# A nanobody against a Brevibacillus DUF1292 protein

The target was a DUF1292 domain-containing protein from Brevibacillus: MKFYELHDPYYALIKAPDKNEAIKVYTEHVADDDGTLHEEIREVDRDYALVSFSKGSTEDNEKVPIKEILDDFTKDGSAVLLISRELL

The starting nanobody, numbered sequentially along its chain, was: QVQLQESGGGLVQPGGSLRLSCAASGSISSIFNLGWYRQPPGKQREWVATILSIGRRYYADSVKGRFAISRDNAKNTVYLQMNDLKPEDTAVYYCNARRKSRDSWGQGTQVTVSS

A model of the two together, with the target as the first chain:
Amino acid sequence: MKFYELHDPYYALIKAPDKNEAIKVYTEHVADDDGTLHEEIREVDRDYALVSFSKGSTEDNEKVPIKEILDDFTKDGSAVLLISRELL
Amino acid sequence: QVQLQESGGGLVQPGGSLRLSCAASGSISSIFNLGWYRQPPGKQREWVATILSIGRRYYADSVKGRFAISRDNAKNTVYLQMNDLKPEDTAVYYCNARRKSRDSWGQGTQVTVSS
Repeated sequence: MKFYELHDPYYALIKAPDKNEAIKVYTEHVADDDGTLHEEIREVDRDYALVSFSKGSTEDNEKVPIKEILDDFTKDGSAVLLISRELL
Repeated sequence: QVQLQESGGGLVQPGGSLRLSCAASGSISSIFNLGWYRQPPGKQREWVATILSIGRRYYADSVKGRFAISRDNAKNTVYLQMNDLKPEDTAVYYCNARRKSRDSWGQGTQVTVSS
């Protein structure tokens, strides 16, 4: 699994096997593709993705168990890991 | 689009508990953002809690530590466990499913916290 960030029109951190699947997941859950997502999407390394996800996981509750964060991060399949709070 | 129906509301004394359920007419396993909102008397609807498809949970500050959202994809149901209820929690509670900023809403269930 690889990890991707997109910032426009809304921020998302995405786990996916490749860039095309990451764009599919983004357009399914976050926002429509305006034709620029392929050029704007950036692969990030796993350590960066895990730290970003962990910080986001404690934003509303600092008592979230580390095991729960890791279990969510390592779940099988493609997923949106973080999303702009504007979309919550 | 999925259809949503809330249940489990009622009258409860301060400090009491209620568990709300939101039954979906179709599969919720692919729905990224499921949540609960509430509309207090004479106020605008406000966000309460969200659960993402990966299990990540978010809460409004006013309910942190008292409310717990969960989902059961096998039963196509979202839950809100409400503990230590206060009069200010009195509202109509709505279940929500969100995809690409498009919302599906339930009809709501009334929660009244009163002595």

All structures and effects described here were computed, and none was measured experimentally.

## CDR2 and the neighbouring CDR1

The first mutant, R to Y at position 56 with Y to F at 58, was predicted to weaken binding. The parent's R56 lay against target F53, G56, S57 and L82 and hydrogen-bonded to the G56 backbone, while its Y58 touched target L88. The mutant could not be placed reliably, so its contacts were unknown.

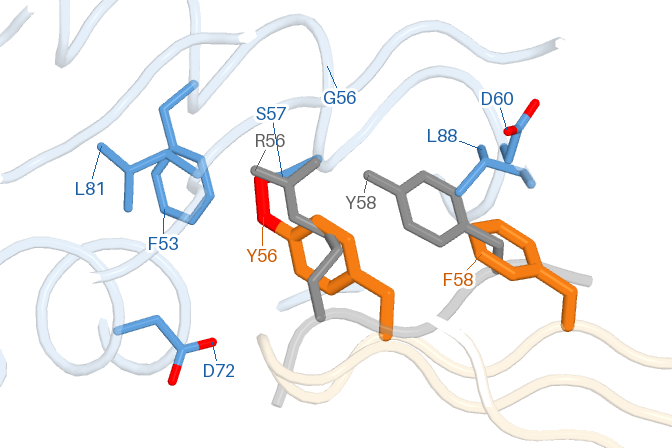
R to Y at 56 and Y to F at 58 near target F53, G56, S57 and L88, with old side chains gray, new ones orange and target residues blue. The close-ups each come from a single predicted structure, whose polar contacts are dashed; some don't hold up in repeat predictions, and the text doesn't count them.

L to I at position 52 with G to E at 55 was also predicted to weaken binding, leaving no dependable pose. Binder L52 had no consistent partner, and G55 only grazed target D72. A glutamate beside that aspartate might have been repelled.

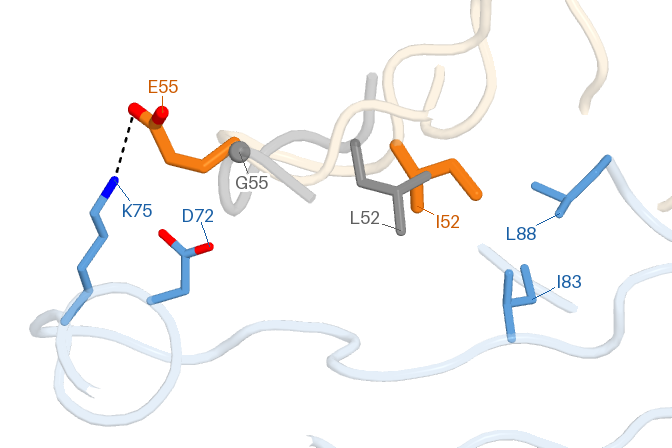
L to I at 52 and G to E at 55, with target D72, K75 and I83.

N to K at position 33 with R to K at 57 was predicted to strengthen binding, and this mutant became the parent. Binder N33 had only brushed target L87, but the longer lysine hydrogen-bonded to its backbone. K57 preserved the salt bridge to target E68. Binder L52 now met target I83, and a salt bridge to target D60 passed from binder K64 to R56. The added reach at 33 may have helped, though neither mutation was tested alone.

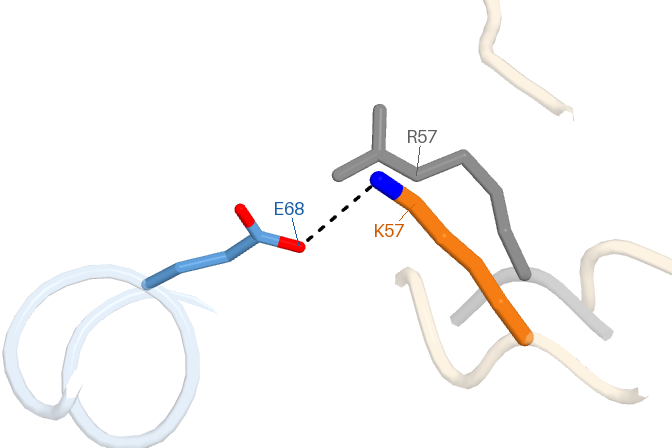
R to K at 57, with target E68.

The next mutant combined F to K at position 32, L to T at 52, S to T at 53 and G to P at 55. Predicted binding weakened sharply, and no clear pose emerged. Binder F32 had rested on target H29, V80 and I83, and L52 on I83, so polar replacements may have suited this largely hydrophobic patch poorly. Binder S53 and G55 had made only glancing contacts.

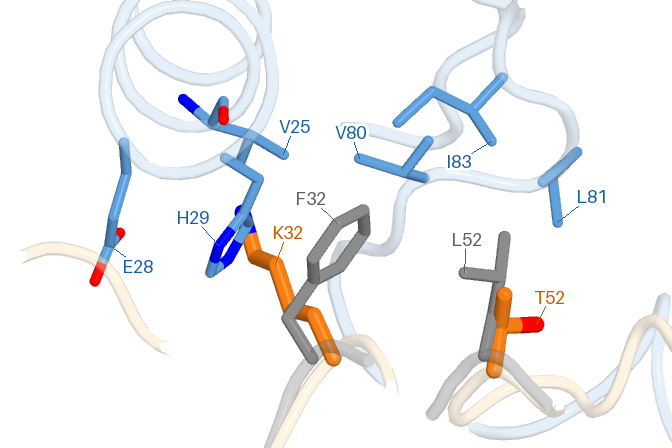
F to K at 32 and L to T at 52, overlaid on the parent's pose with target H29, V80 and I83.

F to L at position 32, S to R at 53, I to L at 54 and Y to S at 58 were together predicted to weaken binding greatly. The parent's I54 had nestled among target D72, K75, A79 and L81, and its Y58 had covered target I83 and L88 while hydrogen-bonding to the I83 backbone. Serine could hardly fill that space, and arginine at 53 might have repelled target K75, but the pose was too uncertain to tell.

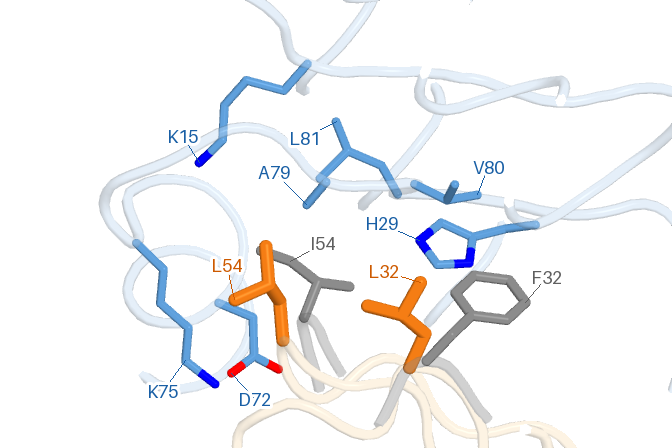
I to L at 54 and F to L at 32, overlaid on the parent's pose with target H29, K75, A79 and L81.

## Around target D60 and R85

A single mutation, Y to I at position 59, was predicted to strengthen binding and was carried forward. Both residues used their backbone to hydrogen-bond with target D60 and R85, and isoleucine gave up the tyrosine's packing against D60. The contacts therefore did not explain the gain.

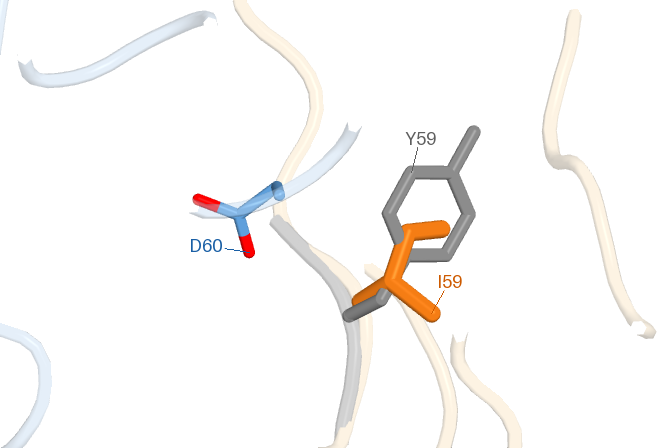
Y to I at 59, with target D60.

Then came L to K at position 52, R to K at 56, Y to N at 58 and K to G at 100, which weakened predicted binding considerably. No reliable pose remained. Binder L52 and Y58 had both covered target I83, and K100 had touched target E28. Lysine at 56 kept the charge that paired with target D60, but lacked arginine's broad hydrogen-bonding head.

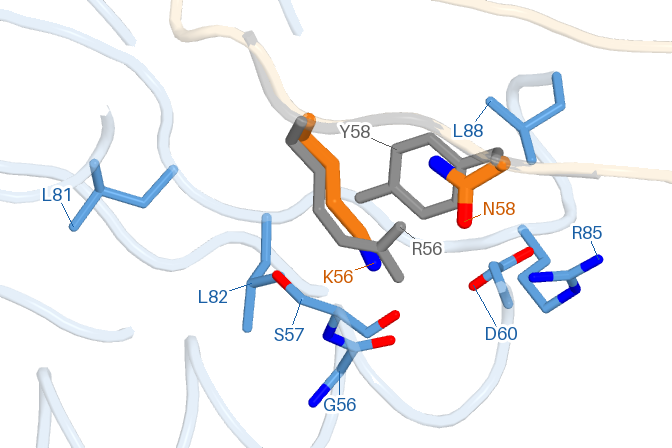
R to K at 56 and Y to N at 58, overlaid on the parent's pose with target G56, D60, R85 and L88.

F to W at position 32, T to L at 50, K to Q at 57 and Y to L at 58 were predicted to weaken binding severely, again without a trustworthy pose. Neutral glutamine could not keep the salt bridge to target E68. The other mutations reshaped the binder's surface against target V80, I83 and L88, where hydrophobicity alone may not have ensured a fit.

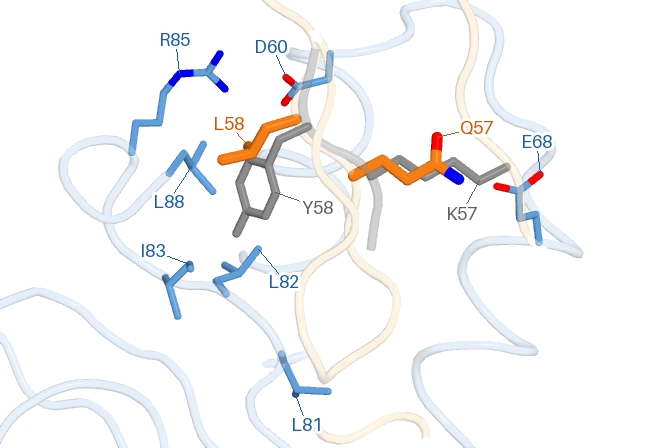
Y to L at 58 and K to Q at 57, overlaid on the parent's pose with target E68, I83 and L88.

On its own, I to K at position 59 was predicted to weaken binding markedly. Lysine might have seemed a natural partner for target D60, yet it scarcely reached it. Both backbone hydrogen bonds at 59 disappeared, as did binder R56's salt bridge to D60. New contacts from binder K33 and Y37 to target L88, and a hydrogen bond from R56 to target S57, apparently did not compensate.

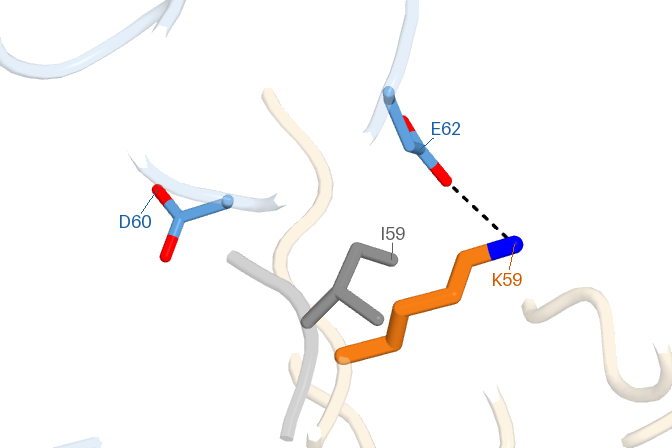
I to K at 59, with target D60 and E62.

## Facing target H29 and the A79 to I83 strand

S to A at position 29, F to N at 32, I to T at 54 and I to Y at 59 weakened predicted binding greatly and gave no convincing pose. Binder S29 had lacked a steady partner. Threonine brought a hydroxyl to the position facing target A79 and L81, asparagine removed the ring facing target H29, and tyrosine reversed the earlier gain at 59.

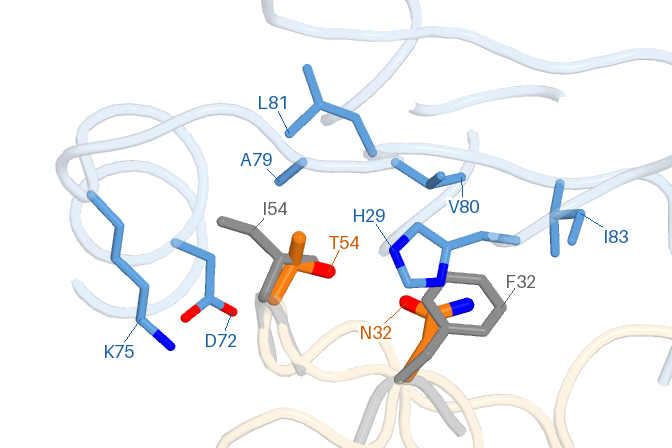
I to T at 54 and F to N at 32, with target H29, A79, V80 and L81.

F to N at position 32, I to V at 54, S to D at 101 and R to D at 102 were predicted to strengthen binding, giving a new parent. Binder N32 kept target H29 but released V80 and I83, so the ring was dispensable in this setting. V54 lost contact with target D72 but retained A79, L81 and its backbone hydrogen bond to K75. Binder Y58 gained target R85, and R98 gained a hydrogen bond to the target's L87 backbone. Positions 101 and 102 had no steady contacts before or after, and no single mutation could be credited.

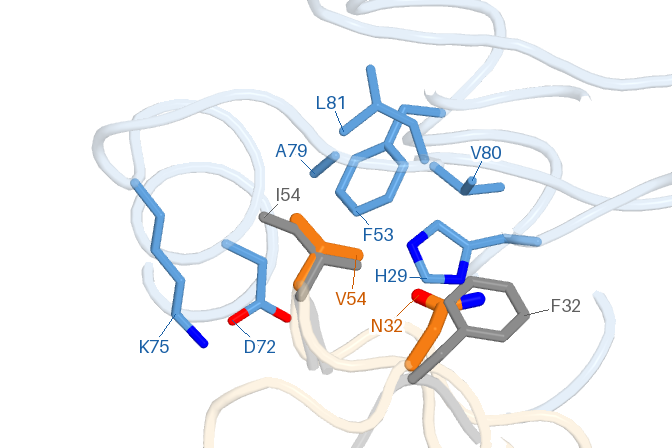
I to V at 54 and F to N at 32, with target H29, K75, A79 and L81.

A large weakening of binding was predicted for N to S at position 32 with T to D at 50. Binder N32 had touched target H29, and T50 had touched target L88. The pose was unresolved, but a charged aspartate beside that leucine was a plausible liability.

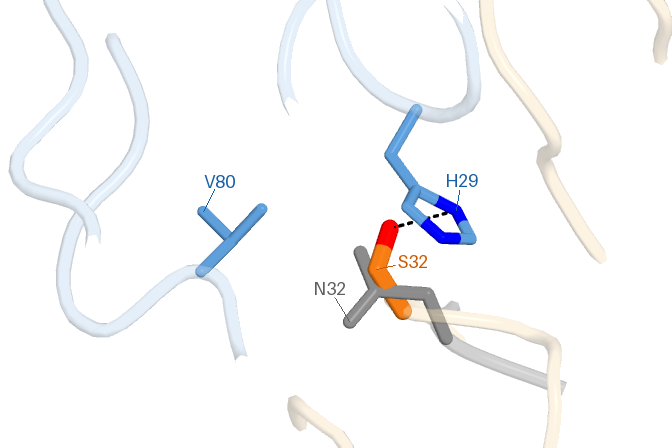
N to S at 32, with target H29 and V80.

K to L at position 33, L to W at 52, G to Q at 55 and R to G at 56 were predicted to weaken binding substantially. Here the nanobody shifted. Its W52 spread along target V80 to I83, and Q55 hydrogen-bonded to the backbone of target F53, S54 and S57. However, binder L33 traded the bond to target L87 for packing on I83, V54 lost its bond to target K75, and G56 kept none of the arginine's contacts. The new interactions seemingly could not replace the old anchors.

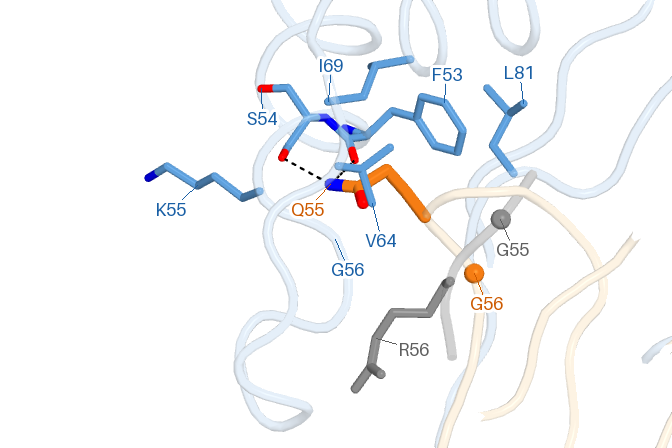
G to Q at 55 and R to G at 56, with the parent overlaid on the new pose beside target F53, S54, G56 and L81.

Predicted binding also weakened steeply with T to I at position 50, L to Y at 52, V to P at 54 and R to K at 98. No firm pose was found. Proline has no backbone NH, which may have cost the hydrogen bond to target K75. The other mutations altered residues that had met target L88, I83 and L87, respectively.

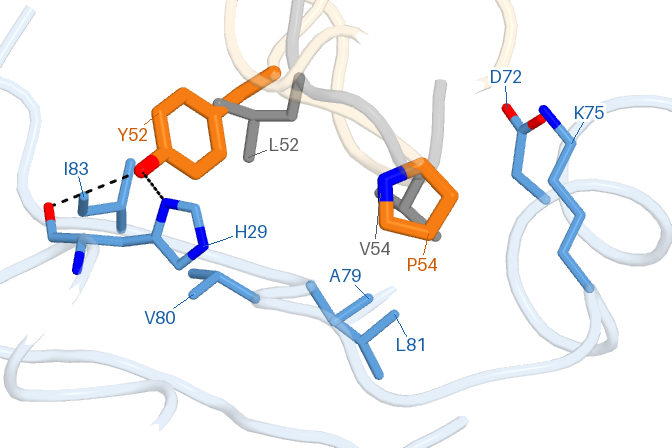
V to P at 54 and L to Y at 52, with target K75, A79, L81 and I83.

## Binder positions 57 to 59

I to T at position 59 was predicted to weaken binding strongly. In this parent, I59 touched target D60 as well as making both backbone hydrogen bonds, whereas threonine kept only the bond to target R85. Both side chains are beta-branched, so size or hydrophobicity probably mattered more than branching.

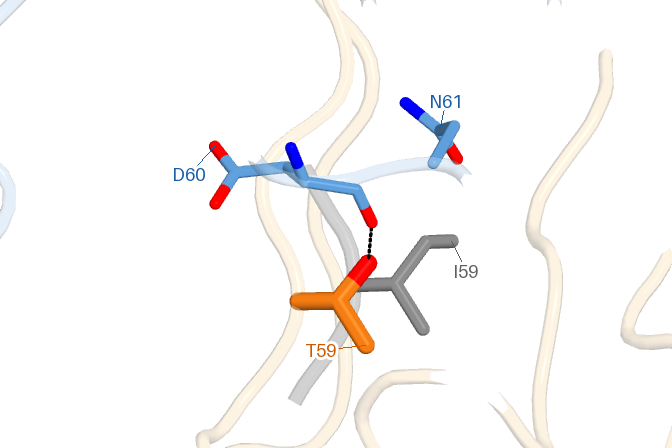
I to T at 59, with target D60 and N61.

K to G at position 57 with Y to I at 58 brought a major predicted weakening of binding and no credible pose. Glycine removed the charge facing target E68, and isoleucine removed the ring spanning target I83, R85 and L88. Either could have been responsible.

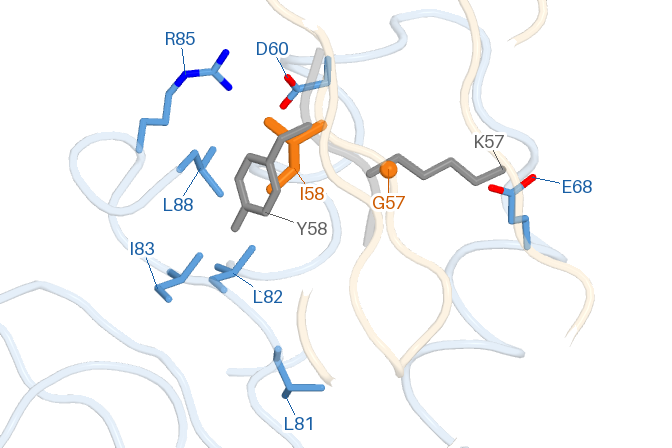
Y to I at 58 and K to G at 57, overlaid on the parent's pose with target E68, I83, R85 and L88.

I to S at position 59 was predicted to weaken binding heavily, and the mutant could not be positioned with confidence. Taken with lysine and threonine, this suggested that a sizeable hydrophobic side chain helped hold the binder's backbone against target D60 and R85.

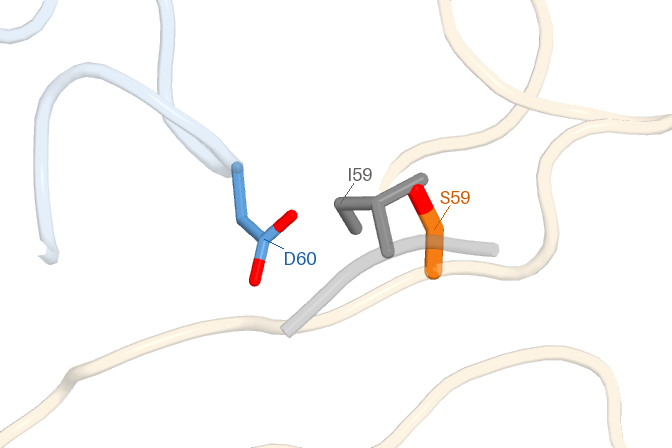
I to S at 59, with target D60.

## What this target wants

The best design carried N32, K33, V54, K57, I59, D101 and D102. It was predicted to bind far better than the start, with moderate confidence in the modelled interface.

Its sequence was: QVQLQESGGGLVQPGGSLRLSCAASGSISSINKLGWYRQPPGKQREWVATILSVGRKYIADSVKGRFAISRDNAKNTVYLQMNDLKPEDTAVYYCNARRKDDDSWGQGTQVTVSS

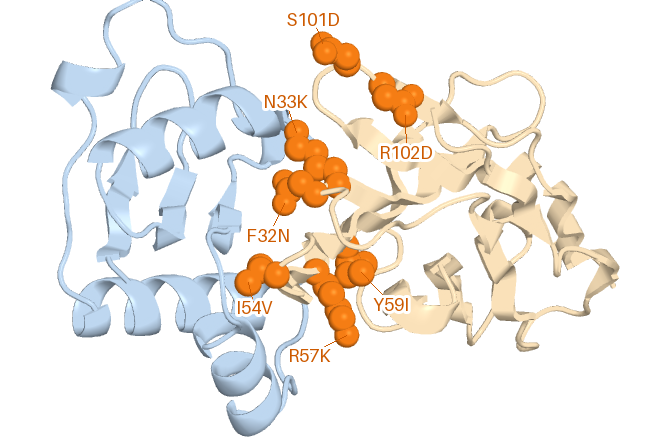
The whole final complex, with the target pale blue, the binder pale orange and side chains that differ from the start as orange spheres.

The predictions favored an interface carried mainly by CDR2. The clearest preference was for isoleucine at binder position 59, ahead of tyrosine and well ahead of lysine, threonine or serine.

The other preferences came from combined mutations and were less certain. The favored designs had a compact hydrophobic residue at 54 against target A79 and L81, leucine at 52 against I83, threonine at 50 against L88, and tyrosine at 58 across I83, R85 and L88. They paired arginine at 56 with target D60 and a positive charge at 57 with target E68. In the best design, binder K33 and R98 reached the target's L87 backbone, while asparagine sufficed at 32 against target H29.

The predictions argued against polar or charged residues at 59, against replacing binder R56, Y58 or G55, and against trading backbone hydrogen bonds for extra bulk.